Interviewer: The target is chagasin, a proteinase inhibitor of family I42, from Negativicutes.

Target sequence: MKLIDVFESDYGQIIILPMDATLRVFLEEKPSTGYRWQVEGRSNCLKMVSHEFLAKSDPAIGAGGTAVFYFKPVKPGYCSLSLKLWRSWEGDKSIIKQFQIAVSVISG

Starting nanobody: QVQLQESGGGLVQAGGSLRLSCAASGNIVSRYIMGWYRQAPGKEREFVAAIGLDGRTLYADSVKGRFTISRDNAKNTVYLQMNSLKPEDTAVYYCASNGNNYWGQGTQVTVSS

A model of the two together, with the target as the first chain:
Amino acid sequence: MKLIDVFESDYGQIIILPMDATLRVFLEEKPSTGYRWQVEGRSNCLKMVSHEFLAKSDPAIGAGGTAVFYFKPVKPGYCSLSLKLWRSWEGDKSIIKQFQIAVSVISG
Amino acid sequence: QVQLQESGGGLVQAGGSLRLSCAASGNIVSRYIMGWYRQAPGKEREFVAAIGLDGRTLYADSVKGRFTISRDNAKNTVYLQMNSLKPEDTAVYYCASNGNNYWGQGTQVTVSS
Repeated sequence: MKLIDVFESDYGQIIILPMDATLRVFLEEKPSTGYRWQVEGRSNCLKMVSHEFLAKSDPAIGAGGTAVFYFKPVKPGYCSLSLKLWRSWEGDKSIIKQFQIAVSVISG
Repeated sequence: QVQLQESGGGLVQAGGSLRLSCAASGNIVSRYIMGWYRQAPGKEREFVAAIGLDGRTLYADSVKGRFTISRDNAKNTVYLQMNSLKPEDTAVYYCASNGNNYWGQGTQVTVSS
């Protein structure tokens, strides 16, 4: 199983992703604030297959953790992947953070 | 508010060169992945080139070795140097900011044989 991991520090990078790999995107989140990461727009070469939240092991410090988004390639090509951190009921004005990468899916 | 404006298109003979420019409002060229796309009549828009924040570049196979993407953060401008042009390169060329899914209005490139 091939995994390609990206983190908030990888903002703005071009990622090479084989067709047989899974892309995991790790983003900090504090769900108790109502802010959630959400995939923005469409990606022609990727599909999101799952999403989970990994809470910090010490809940006394805060309700934060890591949102982990799983993507699998659907076809070779170049596409963008963007996510926003917002309260969806408050609309785009509530966006406090963005994450973006570009993905080049290559045939294996 | 992001605004992108392409320029530098025109008519050129096969084998010739053109340099496209994409002027952006604000400081977005230093903050976003930038790219060039093209669309010929009756065809889907296709990827041409991209440049990441770390300076890595990626090219479509059909243009590798002939086209060069670059950026000038001080001028908030992205360039596409197109050499050894072929009639198949005839299209409207668009600059785009990957992070905003925003497109310019396009500039026509026509390559005659």

Designer: All structures and outcomes here come from a structural model, so they are plausible predictions that remain untested.

Interviewer: Numbering sequentially along each chain, the first trial is Y32A/G52V/N98L. What do those binder residues touch?

Designer: Tyr32 in CDR1 rests on target Gln100, Gly52 in CDR2 grazes target Gly12 and Ile14, and Asn98 in CDR3 meets target Ser80. The variant ranks far worse, with no reliable binding pose. No single swap can be blamed.

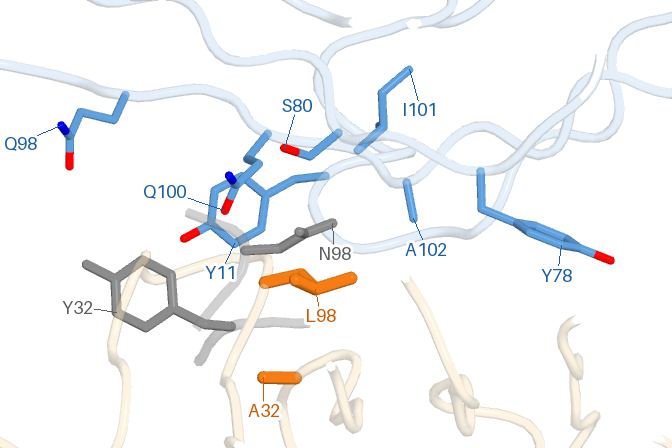
N98L and Y32A near target Tyr78, Ser80 and Gln100, with old side chains gray, new ones orange and target residues blue. Dashes in these pictures mark polar contacts in a single prediction; the description keeps to bonds found in a majority of the models.

Interviewer: What about I33T alone?

Designer: Binder Ile33, in CDR1, sits against target Gly12, Ile101 and Ala102. The predicted loss is large, and the pose becomes uncertain. Threonine is smaller and probably brings a hydroxyl into a patch that prefers hydrocarbon.

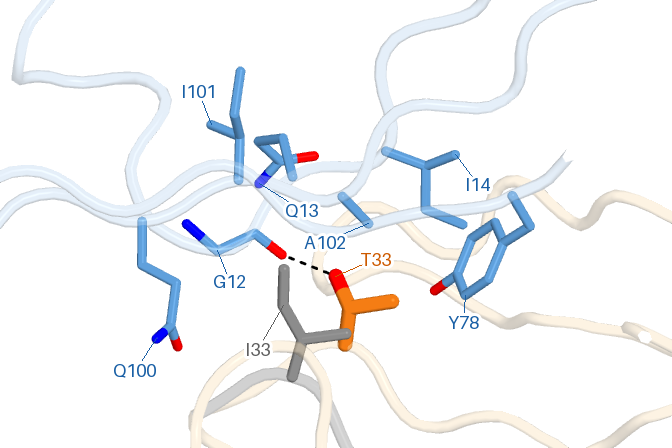
I33T beside target Gly12, Ile101 and Ala102.

Interviewer: And Y32H/I33Q/G52D?

Designer: These replace the binder's contacts with target Gln100, the Ala102 patch and the edge of Ile14. Predicted affinity falls sharply, with no dependable pose. Polar glutamine may repeat threonine's problem, though the other swaps could contribute.

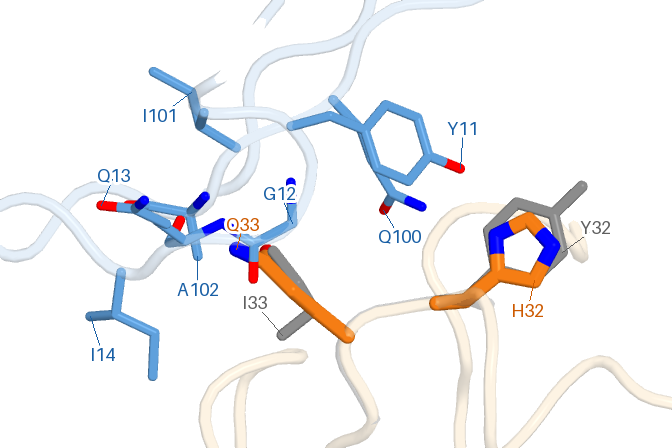
I33Q and Y32H, laid onto the parent's pose, near target Gly12, Gln100 and Ala102.

Interviewer: What does R56E/L58Y change in CDR2?

Designer: Binder Arg56 hydrogen-bonds to the backbone of target Ile14, while binder Leu58 lies against target Ile14, Tyr78 and Ser104. The pair ranks worse, and its placement is unclear. Either the charge reversal or the bulkier ring could be responsible.

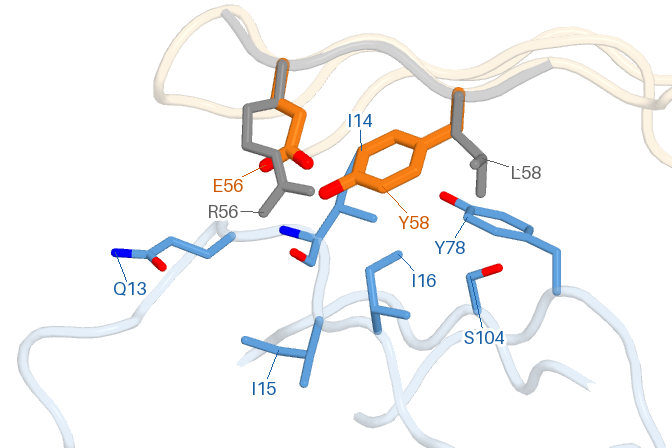
L58Y and R56E, laid onto the parent's pose, near target Ile14, Tyr78 and Ser104.

Interviewer: How does Y32S/G52H fare?

Designer: Binder Tyr32 leans on target Gln100, and binder Gly52 skims target Gly12 and Ile14. This is a large predicted loss, without a trustworthy pose. Histidine may not fit where glycine sits, but the missing tyrosine confounds that reading.

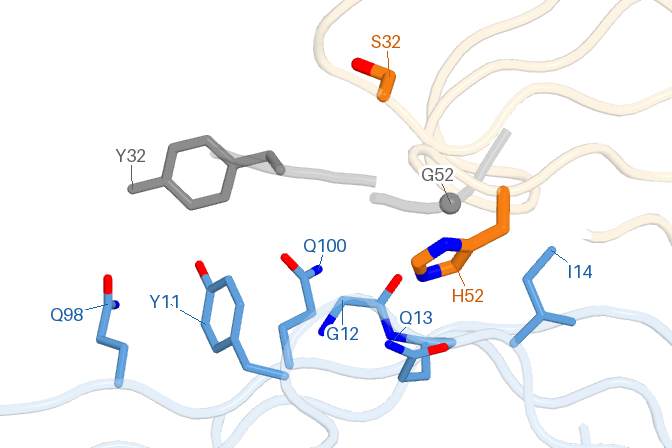
G52H and Y32S near target Gly12, Ile14 and Gln100.

Interviewer: Next comes R31K/D54N/N98D.

Designer: Binder Arg31 makes a backbone hydrogen bond to target Tyr11, Asp54 brushes target Gln13, and Asn98 meets target Ser80. The ranking is about level, so the parent stays. Lys31 keeps the backbone bond, which needs no particular side chain. Asn54 gains a hydrogen bond to Gln13 while Asp98 loosens against Ser80, and those changes may cancel.

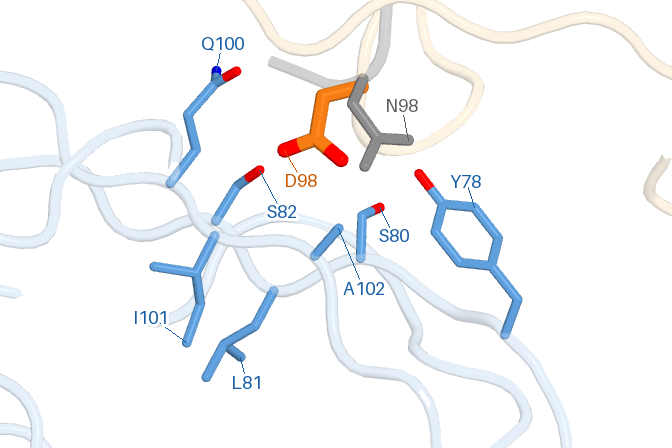
N98D near target Tyr78, Ser80 and Gln100.

Interviewer: And R56K by itself?

Designer: Binder Arg56 supplies that hydrogen bond to the target's Ile14 backbone. Predicted affinity rises, and this becomes the parent. Lys56 keeps the positive charge but only grazes Ile14, so the bond appears dispensable. The contacts don't explain the gain.

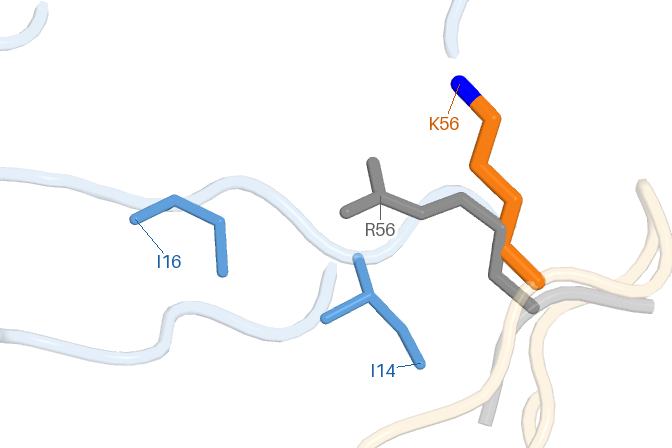
R56K beside target Ile14 and Ile16.

Interviewer: On that parent, what about I51E/D54N/N98Y?

Designer: In CDR2, Ile51 and Asp54 lightly touch target Ile14 and Gln13, respectively, while binder Asn98 now hydrogen-bonds to target Tyr78 and Ser80. The variant ranks far worse and has no settled pose. Asn54 was tolerated earlier, so suspicion falls on charging position 51, which usually faces a nanobody's core, or enlarging position 98.

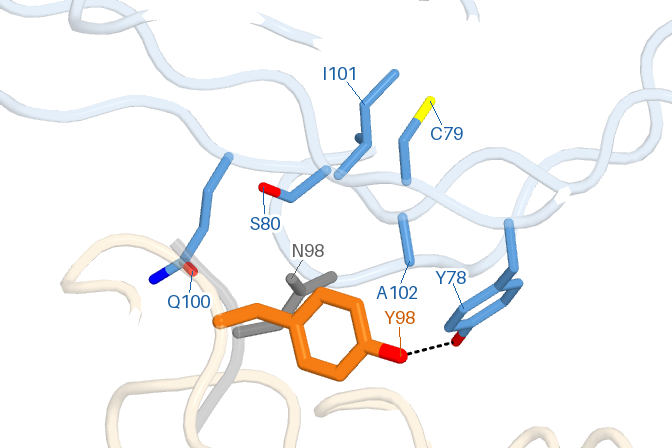
N98Y near target Tyr78, Ser80 and Ala102.

Interviewer: What happens with N98L/G99R in CDR3?

Designer: Binder Asn98 has those two hydrogen bonds, and the backbone of binder Gly99 bonds to target Ser82. Predicted affinity falls steeply, and the model cannot place the binder with confidence. Leucine's side chain cannot hydrogen-bond, and arginine may crowd the loop, but their effects are not separable.

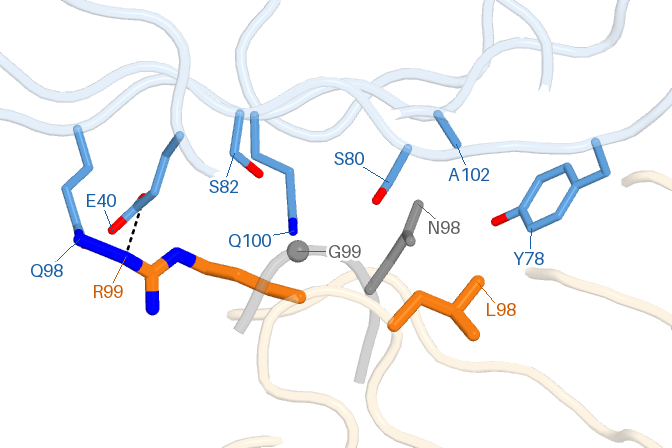
N98L and G99R near target Tyr78, Ser80 and Ser82.

Interviewer: And A50W/G52A in CDR2?

Designer: Binder Ala50 touches target Tyr78, and Gly52 just reaches target Gly12 and Ile14. The result is a predicted gain, and both swaps carry forward. Trp50 spans target Ile14, Tyr78, Cys79, Ala102 and Val103, while Ala52 settles against target Gln13 and Ile14. Covering more of this largely nonpolar surface probably outweighs the loss of binder Asn98's side-chain bond to Ser80, though neither swap is tested alone.

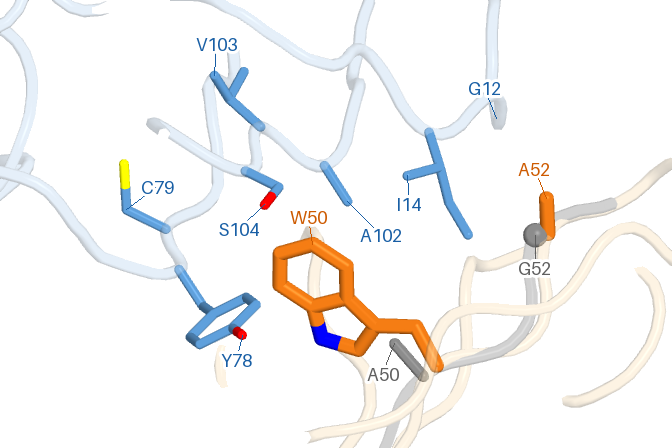
A50W and G52A against target Ile14, Tyr78, Ala102 and Val103.

Interviewer: What does N98M do?

Designer: Binder Asn98 still rests on target Ser80, with a backbone hydrogen bond. Predicted affinity is essentially unchanged, and the parent stays. Met98 only brushes target Ser80 and Gln100, suggesting that this contact contributes little here.

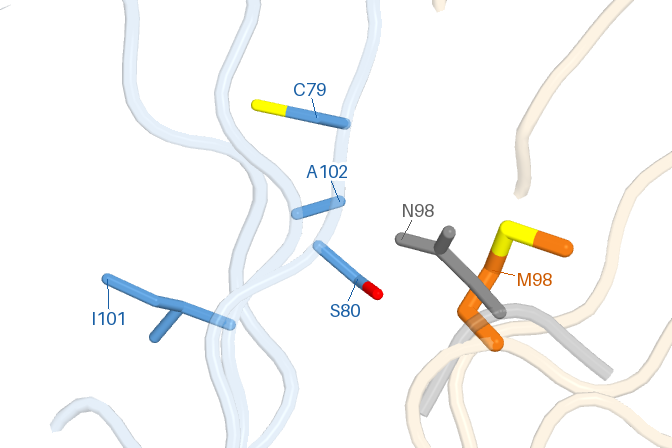
N98M near target Cys79, Ser80 and Ala102.

Interviewer: Then W50E/G99L?

Designer: Binder Trp50 covers the patch around target Ile14 and Tyr78, and binder Gly99 now skims target Ser80. It ranks far worse, with the pose in doubt. Glutamate probably strips away the ring's coverage and puts a charge against nonpolar surface, and Leu99 may add crowding.

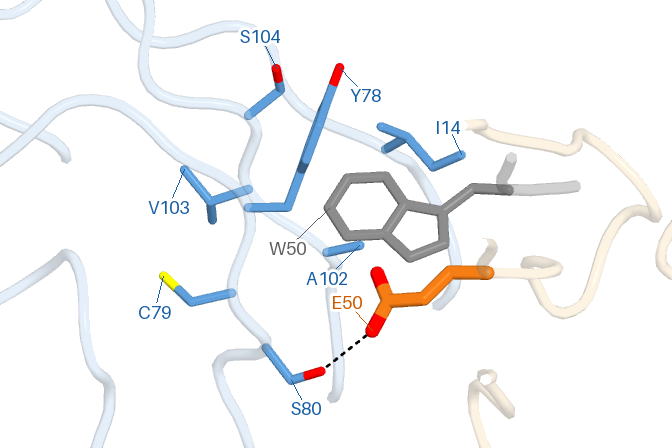
W50E near target Ile14, Tyr78 and Val103.

Interviewer: How about L58S?

Designer: Binder Leu58 nestles against target Ile14 and Tyr78. A large predicted loss follows, and no convincing pose emerges. Small, polar serine presumably leaves those hydrophobic side chains uncovered.

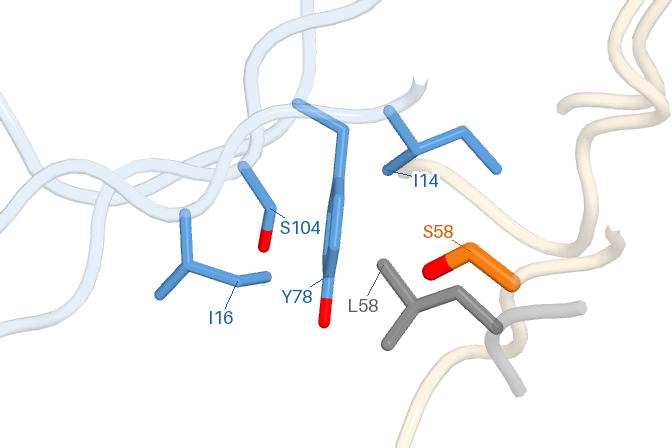
L58S beside target Ile14 and Tyr78.

Interviewer: What about Y32L/N98E/G99A?

Designer: Binder Tyr32 lies on target Gln100, while Asn98 and, faintly, Gly99 touch target Ser80. The trio ranks better and becomes the parent. Glu98 hydrogen-bonds to Ser80, Ala99 sits against Gln100, and the unchanged binder Asn100 gains a hydrogen bond to that same glutamine. Leu32 merely grazes target Tyr11 and Gln100. CDR3 seems to take over the tyrosine's job, but the credit belongs to the set.

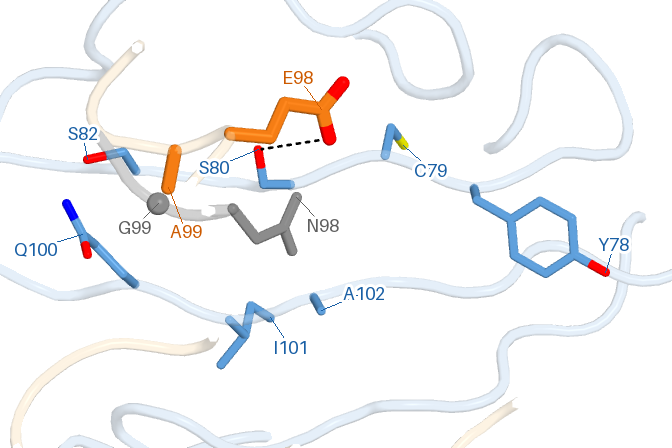
N98E and G99A near target Ser80 and Gln100.

Interviewer: And L58F?

Designer: Binder Leu58 still contacts target Ile14 and Tyr78. Predicted affinity falls a long way. Phe58 keeps both contacts and adds target Ile16 and Ser104, but binder Ala52 and Asp54 lose their hold on target Gln13. The ring may push CDR2 out of position, which would also fit the earlier loss involving Tyr58. Touching more residues need not mean fitting better.

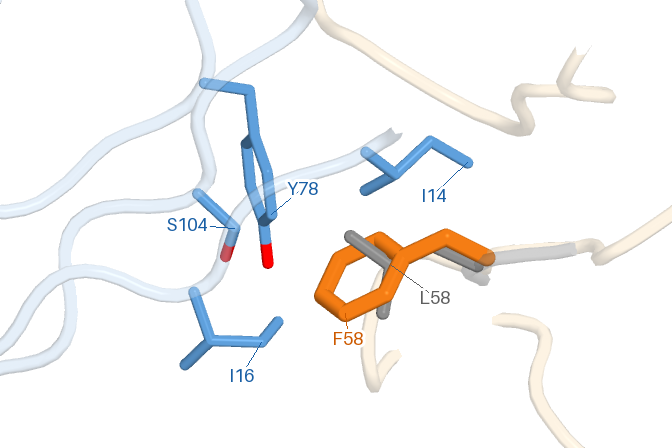
L58F near target Ile14, Ile16, Tyr78 and Ser104.

Interviewer: What comes of I33L/L53I?

Designer: Binder Ile33 contacts target Gly12, Ile101 and Ala102. Binder Leu53 lies against target Tyr11 and Gly12, with a backbone-to-backbone hydrogen bond to Gly12. There is no clear predicted gain or loss, so the parent stays. Ile53 keeps those contacts, Leu33 loses Ile101, and binder Leu58 picks up target Ser104. The hydrogen bonds from binder Arg31 and Glu98 disappear, yet preserving hydrophobic bulk seems sufficient.

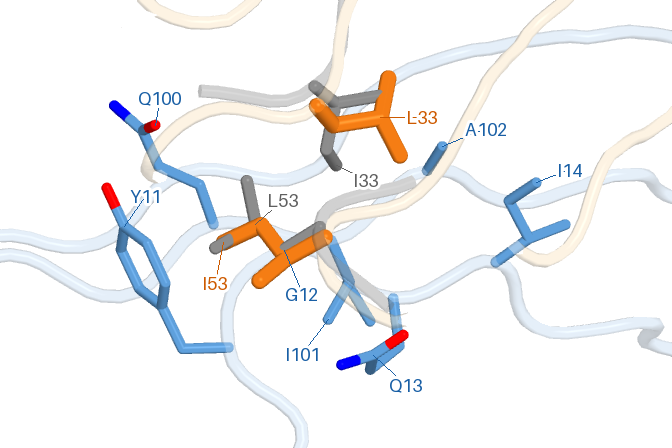
I33L and L53I near target Tyr11, Gly12, Ile101 and Ala102.

Interviewer: And I33S/T57V?

Designer: Binder Ile33 covers the same patch, and Thr57 in CDR2 lightly touches target Ile14. The variant ranks far worse, with no credible pose. Ser33 is the likelier cause, given threonine's result there, although Val57 is not tested separately.

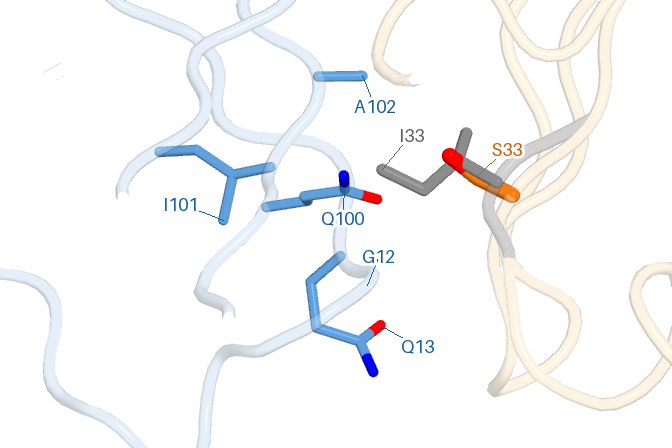
I33S, laid onto the parent's pose, near target Gly12, Ile101 and Ala102.

Interviewer: Which design is best overall?

Designer: The one carrying Y32L/A50W/G52A/R56K/N98E/G99A. It ranks far better than the start, and its interface is predicted with confidence.

Final sequence: QVQLQESGGGLVQAGGSLRLSCAASGNIVSRLIMGWYRQAPGKEREFVAWIALDGKTLYADSVKGRFTISRDNAKNTVYLQMNSLKPEDTAVYYCASEANNYWGQGTQVTVSS

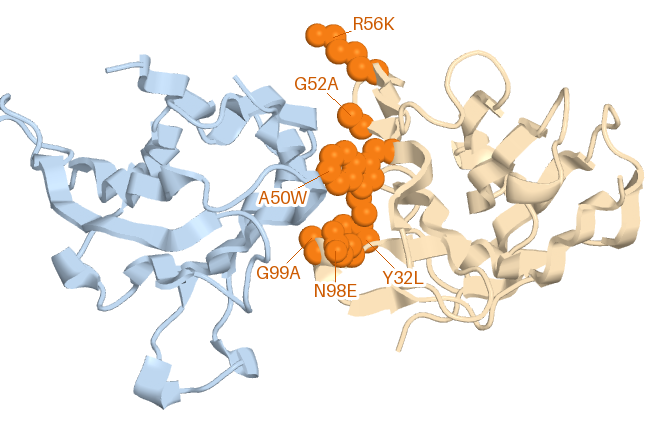
The final complex, with the target pale blue, the binder pale orange and side chains that differ from the start as orange spheres.

Interviewer: So what does this target want from a binder?

Designer: The predictions favor well-fitted hydrophobic cover over the target's strands around Ile14, Tyr78 and Ala102. On the binder, that means isoleucine or leucine at 33, tryptophan at 50 paired with alanine at 52, and leucine at 58, with framework Phe47 also meeting Tyr78. Leucine or isoleucine at binder 53 holds the target's Tyr11 and Gly12 loop, aided by a backbone hydrogen bond. Lysine is preferred to arginine at 56.

At the polar edge, the predictions favor binder Glu98, Ala99 and Asn100 facing target Ser80 and Gln100, in company with Leu32, although position 98 also tolerates aspartate or methionine. They argue against polar side chains at 33 and against serine or an aromatic ring at 58. Charge at 50 or 51 and anything larger than alanine at 52 or 99 also look risky, though that evidence comes only from combined swaps.